The target is a bacterial DUF4143 domain-containing protein.

Target sequence: MVNFILENAEGKVVGIEVKASSTVTGRDFKGLHALSEAIGKRFHRGIVLYTGTENIPFGKYLHALPVSYLWTYGTKKQNRK

Starting antibody Fv, with VH and VL each numbered sequentially: VH: QVQLKESGPGLVAPSQSLSITCTVSGFSLTRYNVNWVRQPPGKGLEWLGMIDTGGSTTYNSALKSRLSISKDNSKSQVFLKMNSLHTDDTARYYCARVSKLMADYWGQGTTLTVSS VL: DIQMTQSPASLSASVGETVTITCRASGNIDKFLAWYQQKQGKSPQLLVYYASRLADGVPSRFSGSGSGTQYSLKINSLQPEDFGSYYCQHPYDPERTFGGGTKLEIK

Co-folded model of the target and the binder:
Amino acid sequence: MVNFILENAEGKVVGIEVKASSTVTGRDFKGLHALSEAIGKRFHRGIVLYTGTENIPFGKYLHALPVSYLWTYGTKKQNRK
Amino acid sequence: QVQLKESGPGLVAPSQSLSITCTVSGFSLTRYNVNWVRQPPGKGLEWLGMIDTGGSTTYNSALKSRLSISKDNSKSQVFLKMNSLHTDDTARYYCARVSKLMADYWGQGTTLTVSS
Amino acid sequence: DIQMTQSPASLSASVGETVTITCRASGNIDKFLAWYQQKQGKSPQLLVYYASRLADGVPSRFSGSGSGTQYSLKINSLQPEDFGSYYCQHPYDPERTFGGGTKLEIK
Repeated sequence: MVNFILENAEGKVVGIEVKASSTVTGRDFKGLHALSEAIGKRFHRGIVLYTGTENIPFGKYLHALPVSYLWTYGTKKQNRK
Repeated sequence: QVQLKESGPGLVAPSQSLSITCTVSGFSLTRYNVNWVRQPPGKGLEWLGMIDTGGSTTYNSALKSRLSISKDNSKSQVFLKMNSLHTDDTARYYCARVSKLMADYWGQGTTLTVSS
Repeated sequence: DIQMTQSPASLSASVGETVTITCRASGNIDKFLAWYQQKQGKSPQLLVYYASRLADGVPSRFSGSGSGTQYSLKINSLQPEDFGSYYCQHPYDPERTFGGGTKLEIK
């Protein structure tokens, strides 16, 4: 369900799911909710990377983010206007 | 300035098909999803479906066998098709832009009357 | 999917009064709720998002509140232009159904 789990040296965890669609709903966060309940305080953030263009909050620690952000961050700094 | 405008036939007979065009300006269909919503006379809003930036669609499950939503990004147009019309389909039909899941800009709507 | 129940279905109030419209969700929606206003003869407009945030240009006499399953829209010092219908929506489900609506009539 959760596609990637990243853990830092302090044991804090970021869960990442990937969706090949620009349609995102609360159902896309079911696995991230389950991860959060399973690991408690170690849960830092849950992210669904999707093909839409907007950063959409789904909770205090839960967001849908454009998958293009992995690629376009530096481009935006150079090409902003 | 974000604008949406619906255009449709106005009056159709039962059992025929409806085709409504939503023409948008001030934003790109590659950036924003679009909802279709209808409102029967004197009644509330009924969500019909949505088309996302990639062209994938989601429909109201009660109507999905009769609905088709498509778009042409280059013409800035979204299309609603509904088959097998009944008089209960008489309503004002709206398209609306979706931003962060909310319908933030709406068209003026177009009235469809289904009558013999 | 979450079902939204609005109340009252209709109400009448005088200019200057304060009114409250409620929306109940069939399960916890964590403030992921929008309110839309439809003035008579006009298209709906986004009024409130995330339960309590006013959309651009919305007068401060409108306020949204709530958490969990219970949400409210309050209109202070009712004005003639506030007459119309109000709808809530939880747009985070695959089907983005609206509440049944509240017709507000101004005496």

All structures and binding outcomes described here are computed predictions, not measurements.

The VH L101I variant, set against the starting sequence, is predicted to be a far weaker binder. VH Leu101, in CDR-H3, rests against target Ile56 and Phe58, but with isoleucine the complex cannot be modelled reliably. Isoleucine is similarly hydrophobic but branches closer to the backbone, which may suit this site poorly.

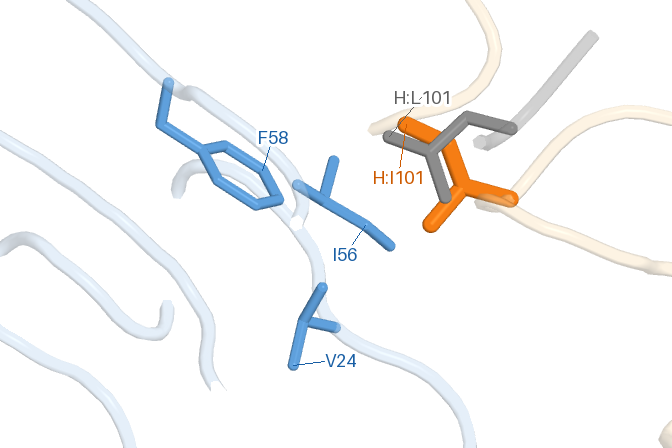
VH L101I with target Val24, Ile56 and Phe58, showing the old side chain in gray, the new one in orange and target residues in blue. Here and below, any dashes link polar atoms that lie close in one sampled model; the text counts only contacts that most of the models share.

VH Y32I yields a binder expected to grip the target far less firmly than the parent sequence, still the starting design. VH Tyr32, in CDR-H1, only grazes target Glu54, yet the swap leaves no dependable binding pose. That faint contact does not explain the loss, though the ring may support the neighbouring loops.

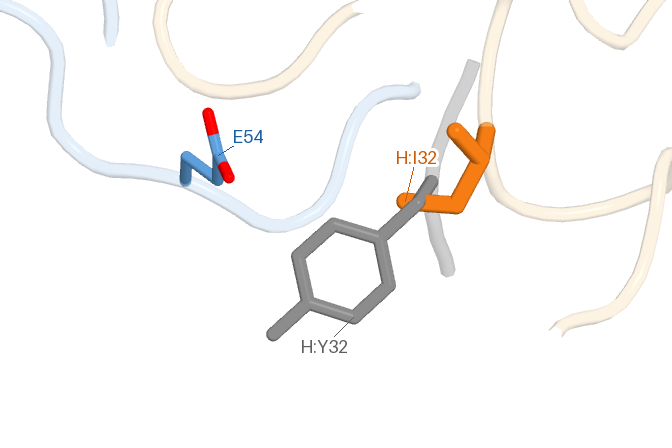
VH Y32I beside target Glu54.

If you make VL P91S, predicted binding goes up. VL Pro91, in CDR-L3, has no consistent contact with the target, whereas serine forms a backbone-to-backbone hydrogen bond with target Gly26. Replacing proline frees a backbone NH and relaxes the loop, either of which could allow that bond.

Elsewhere, VH Leu101 shifts from target Ile56 to Val24, VL Phe32 meets target Gly26, and VH Asn33 bonds to the backbone of target Ser22. VH Asp52 loses its bond to the backbone of target Thr23, and VL Asp1 its salt bridge with target Arg27. This variant becomes the parent sequence.

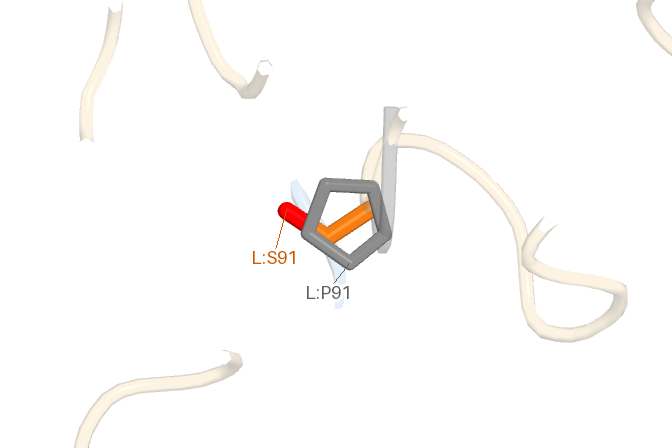
VL P91S, with the old binder overlaid on the new pose and no target residue near enough to draw.

Predicted binding after VL D30L/R53N improves on the parent sequence. In CDR-L1, VL Leu30 lies against target His33, as the aspartate does. In CDR-L2, VL Arg53 brushes target Gly59 and Lys60, while asparagine makes no lasting contact. Leucine may offer the histidine ring a better nonpolar surface, and removing arginine may ease repulsion from the lysine, but this variant cannot separate the effects. Both swaps are carried forward.

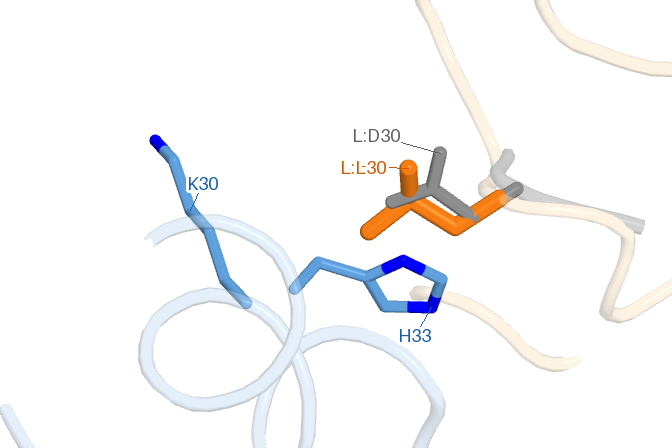
VL D30L beside target Lys30 and His33.

The VH R31Q variant is modelled as about equivalent to the parent sequence. Either residue at this CDR-H1 position leans on target Thr53 and hydrogen-bonds to it through the binder's backbone, so the arginine's charge appears to add little. The swap is not kept.

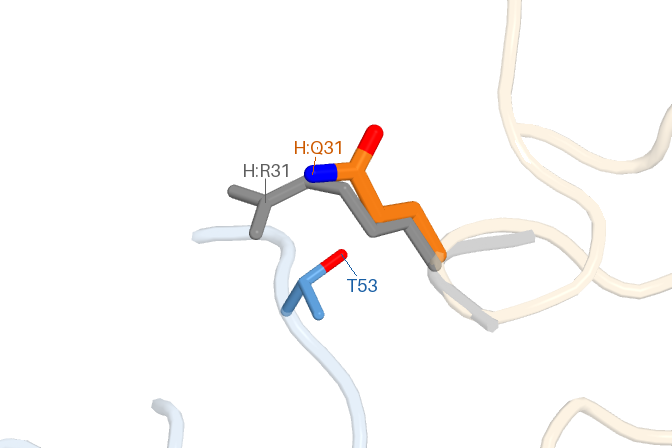
VH R31Q beside target Thr53.

VL P94T yields a binder predicted to hold the target about as firmly as the parent sequence. VL Pro94, in CDR-L3, sits against target Thr25, which threonine only skims. That packing seems to contribute little, and proline stays.

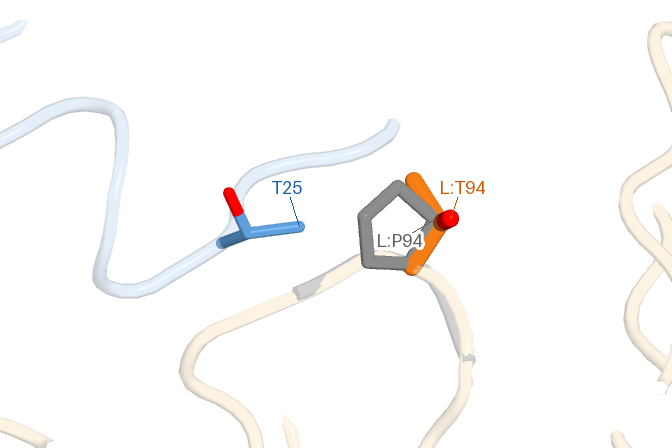
VL P94T beside target Thr25.

Make VL F32S, and computed binding rises. The CDR-L1 phenylalanine touches target Gly26, Phe29 and Phe58, of which serine keeps only Phe58. Other residues gain contacts: VL Leu30 reaches target Phe58, VH Lys100 meets target Pro57, and the VH Gly54 backbone bonds to target Ser22. Meanwhile, VH Arg31 stops packing against target Thr53, and VL Tyr92 loses its backbone bond with target Gly26. Removing the bulky ring plausibly lets the surrounding loops settle better. This variant is the new parent sequence.

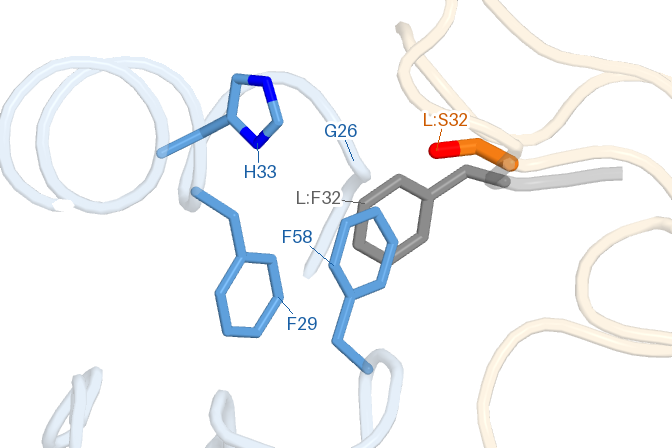
VL F32S with target Gly26, Phe29, His33 and Phe58.

Modelled binding after VH L101M is essentially unchanged. Methionine keeps the leucine's contacts with target Val24, Ile56 and Phe58 and adds Thr25, while VH Gly54 loses its bond to target Ser22. Like leucine, methionine has no branch next to the backbone, which may be why it is tolerated. Leucine is retained.

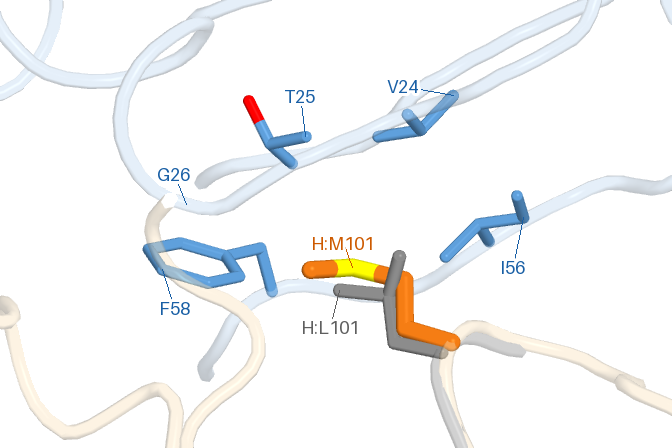
VH L101M with target Val24, Thr25, Ile56 and Phe58.

The VL L30D variant, set against the parent sequence, is predicted to be a weaker binder. VL Leu30 spans target Lys30, His33 and Phe58, while aspartate only just reaches His33. VL Ser32 also loses target Phe58 and VH Lys100 loses target Pro57, although VL Tyr50 gains a hydrogen bond to the backbone of target Phe58. This reversal isolates the value of leucine, which stays. Despite the nearby lysine, the patch appears to reward nonpolar packing over negative charge.

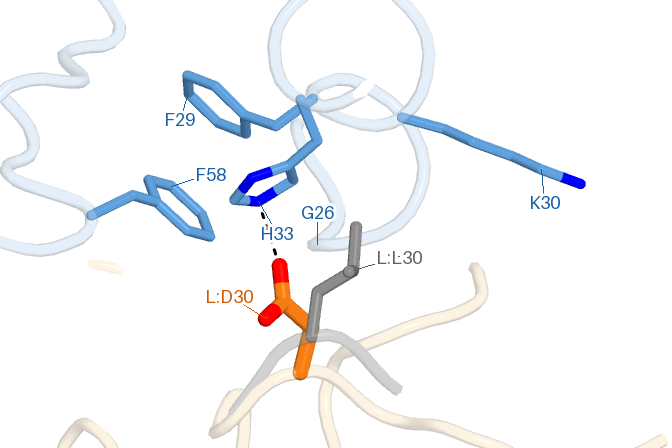
VL L30D with target Lys30, His33 and Phe58.

VH R31Q, made in the current parent sequence, yields a binder expected to grip about as firmly. The backbone bond to target Thr53 survives, though VH Lys100 slips off target Pro57. The side chain again seems to matter little, and arginine remains.

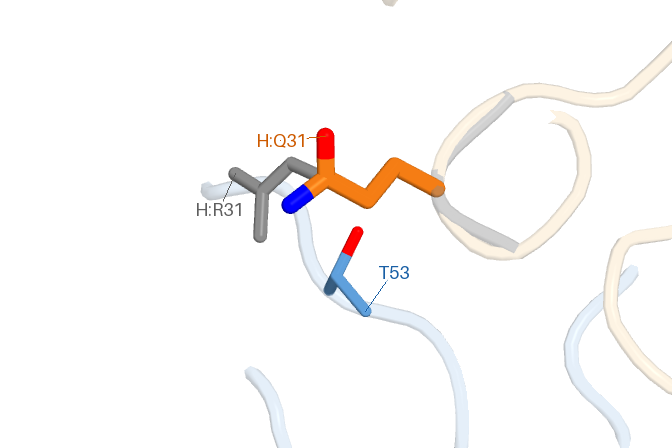
VH R31Q next to target Thr53.

If you make VL P94T in this parent sequence, predicted binding stays put. Close contact with target Thr25 again fades to a light touch at no apparent cost. The swap is set aside.

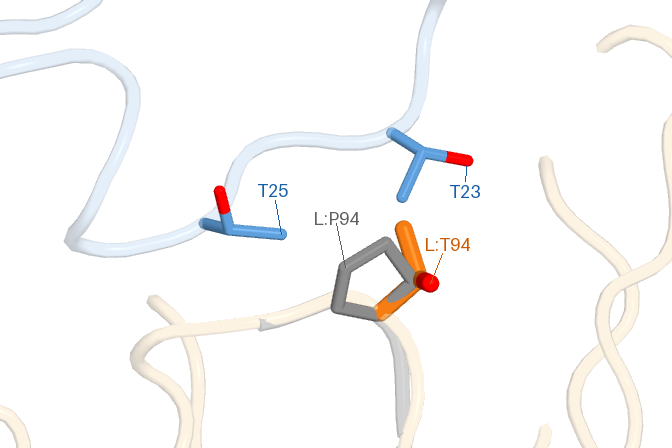
VL P94T with target Thr23 and Thr25.

Computed binding after VH L101M/VL P94T is about level with the parent sequence. Methionine adds target Thr25 to the leucine's contacts as threonine eases away from it. VH Gly54 loses its bond to target Ser22, and VH Lys100 its contact with target Pro57. Two individually neutral swaps remain neutral together, and neither is kept.

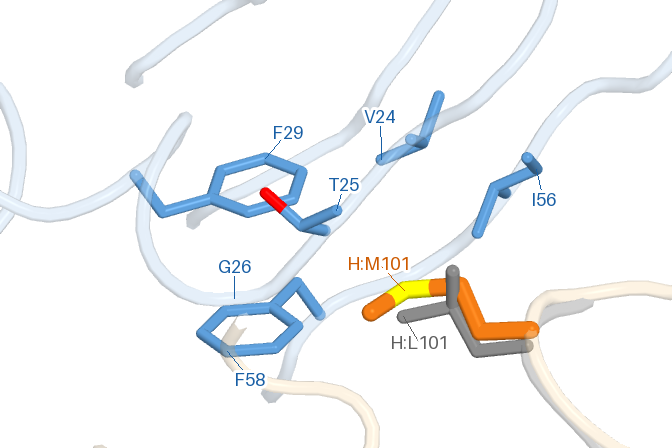
VH L101M in the double variant, with target Val24, Thr25, Ile56 and Phe58.

The VH T53A variant is predicted to bind about as well as the parent sequence. VH Thr53, in CDR-H2, hydrogen-bonds to target Ser22 through both backbone and side chain, whereas alanine hardly reaches it. VH Asp52 regains its bond to the backbone of target Thr23, which may compensate. Threonine stays.

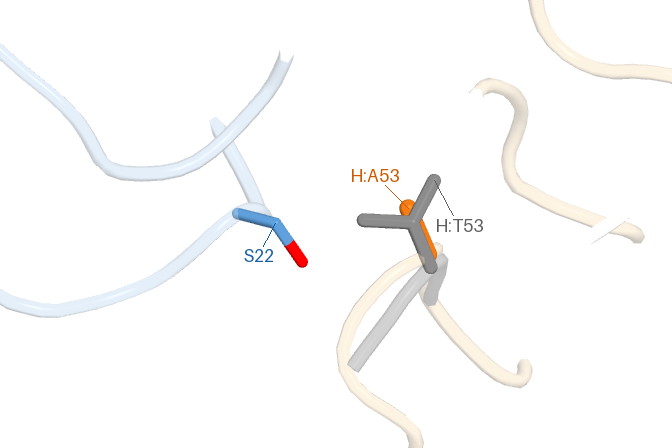
VH T53A beside target Ser22.

VL S32Q yields a binder modelled to grip far less firmly than the parent sequence. Glutamine keeps the serine's contact with target Phe58 and adds Gly26, and VH Asp52 bonds to the backbone of target Thr23. However, VH Lys100 loses target Pro57 and VL Leu30 loses target Lys30. Both glutamine and phenylalanine reach target Gly26 and fare worse than serine, suggesting that bulk here hinders neighbouring contacts. Serine is retained.

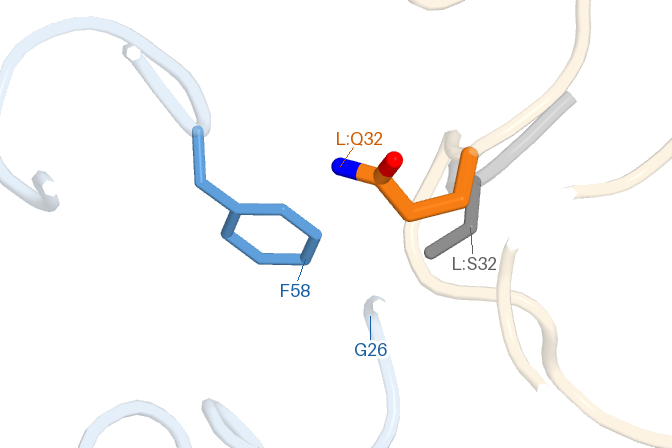
VL S32Q with target Gly26 and Phe58.

Make VH T53A/VL P94T, and predicted binding holds roughly steady. Alanine gives up the hydrogen bonds to target Ser22, and threonine only grazes target Thr25. No compensating contact appears, suggesting that both interactions are dispensable. The parent sequence stands.

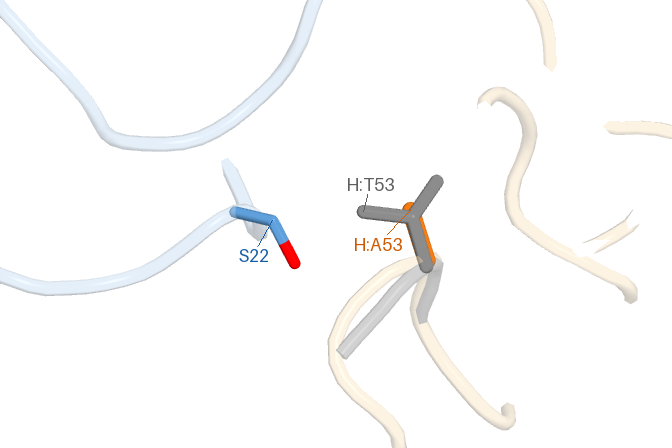
VH T53A in the double variant, beside target Ser22.

The best design carries VL D30L/F32S/R53N/P91S with VH unchanged. It has a confidently modelled interface and is predicted to bind far better than the starting sequence.

Final sequence: VH: QVQLKESGPGLVAPSQSLSITCTVSGFSLTRYNVNWVRQPPGKGLEWLGMIDTGGSTTYNSALKSRLSISKDNSKSQVFLKMNSLHTDDTARYYCARVSKLMADYWGQGTTLTVSS VL: DIQMTQSPASLSASVGETVTITCRASGNILKSLAWYQQKQGKSPQLLVYYASNLADGVPSRFSGSGSGTQYSLKINSLQPEDFGSYYCQHSYDPERTFGGGTKLEIK

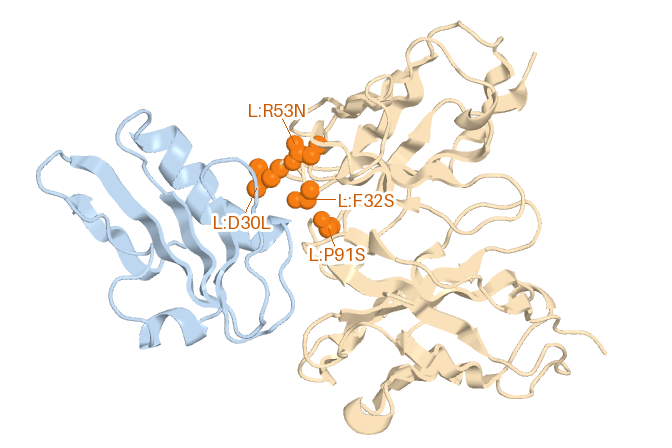
The final complex, with the target in pale blue, the binder in pale orange and side chains that differ from the start as orange spheres.

The predictions favor nonpolar packing around target Phe58: leucine or methionine at VH 101, also covering target Val24 and Ile56, and leucine at VL 30, reaching target Lys30 and His33. They prefer a small serine at VL 32, tyrosine at VH 32, and serine over proline at VL 91, whose backbone bonds to target Gly26. The modelled polar contacts include VH Asp52 with target Ser22 and Thr23, VH Ser99 and Lys100 with target Glu54, and VL Asp93 with target Arg27, though no variant changes these residues. VH 31, VH 53 and VL 94 tolerate the swaps tried, and the separate value of VL Asn53 is unknown. The predictions argue against isoleucine at VH 101 or VH 32, aspartate at VL 30, and larger side chains such as glutamine or phenylalanine at VL 32.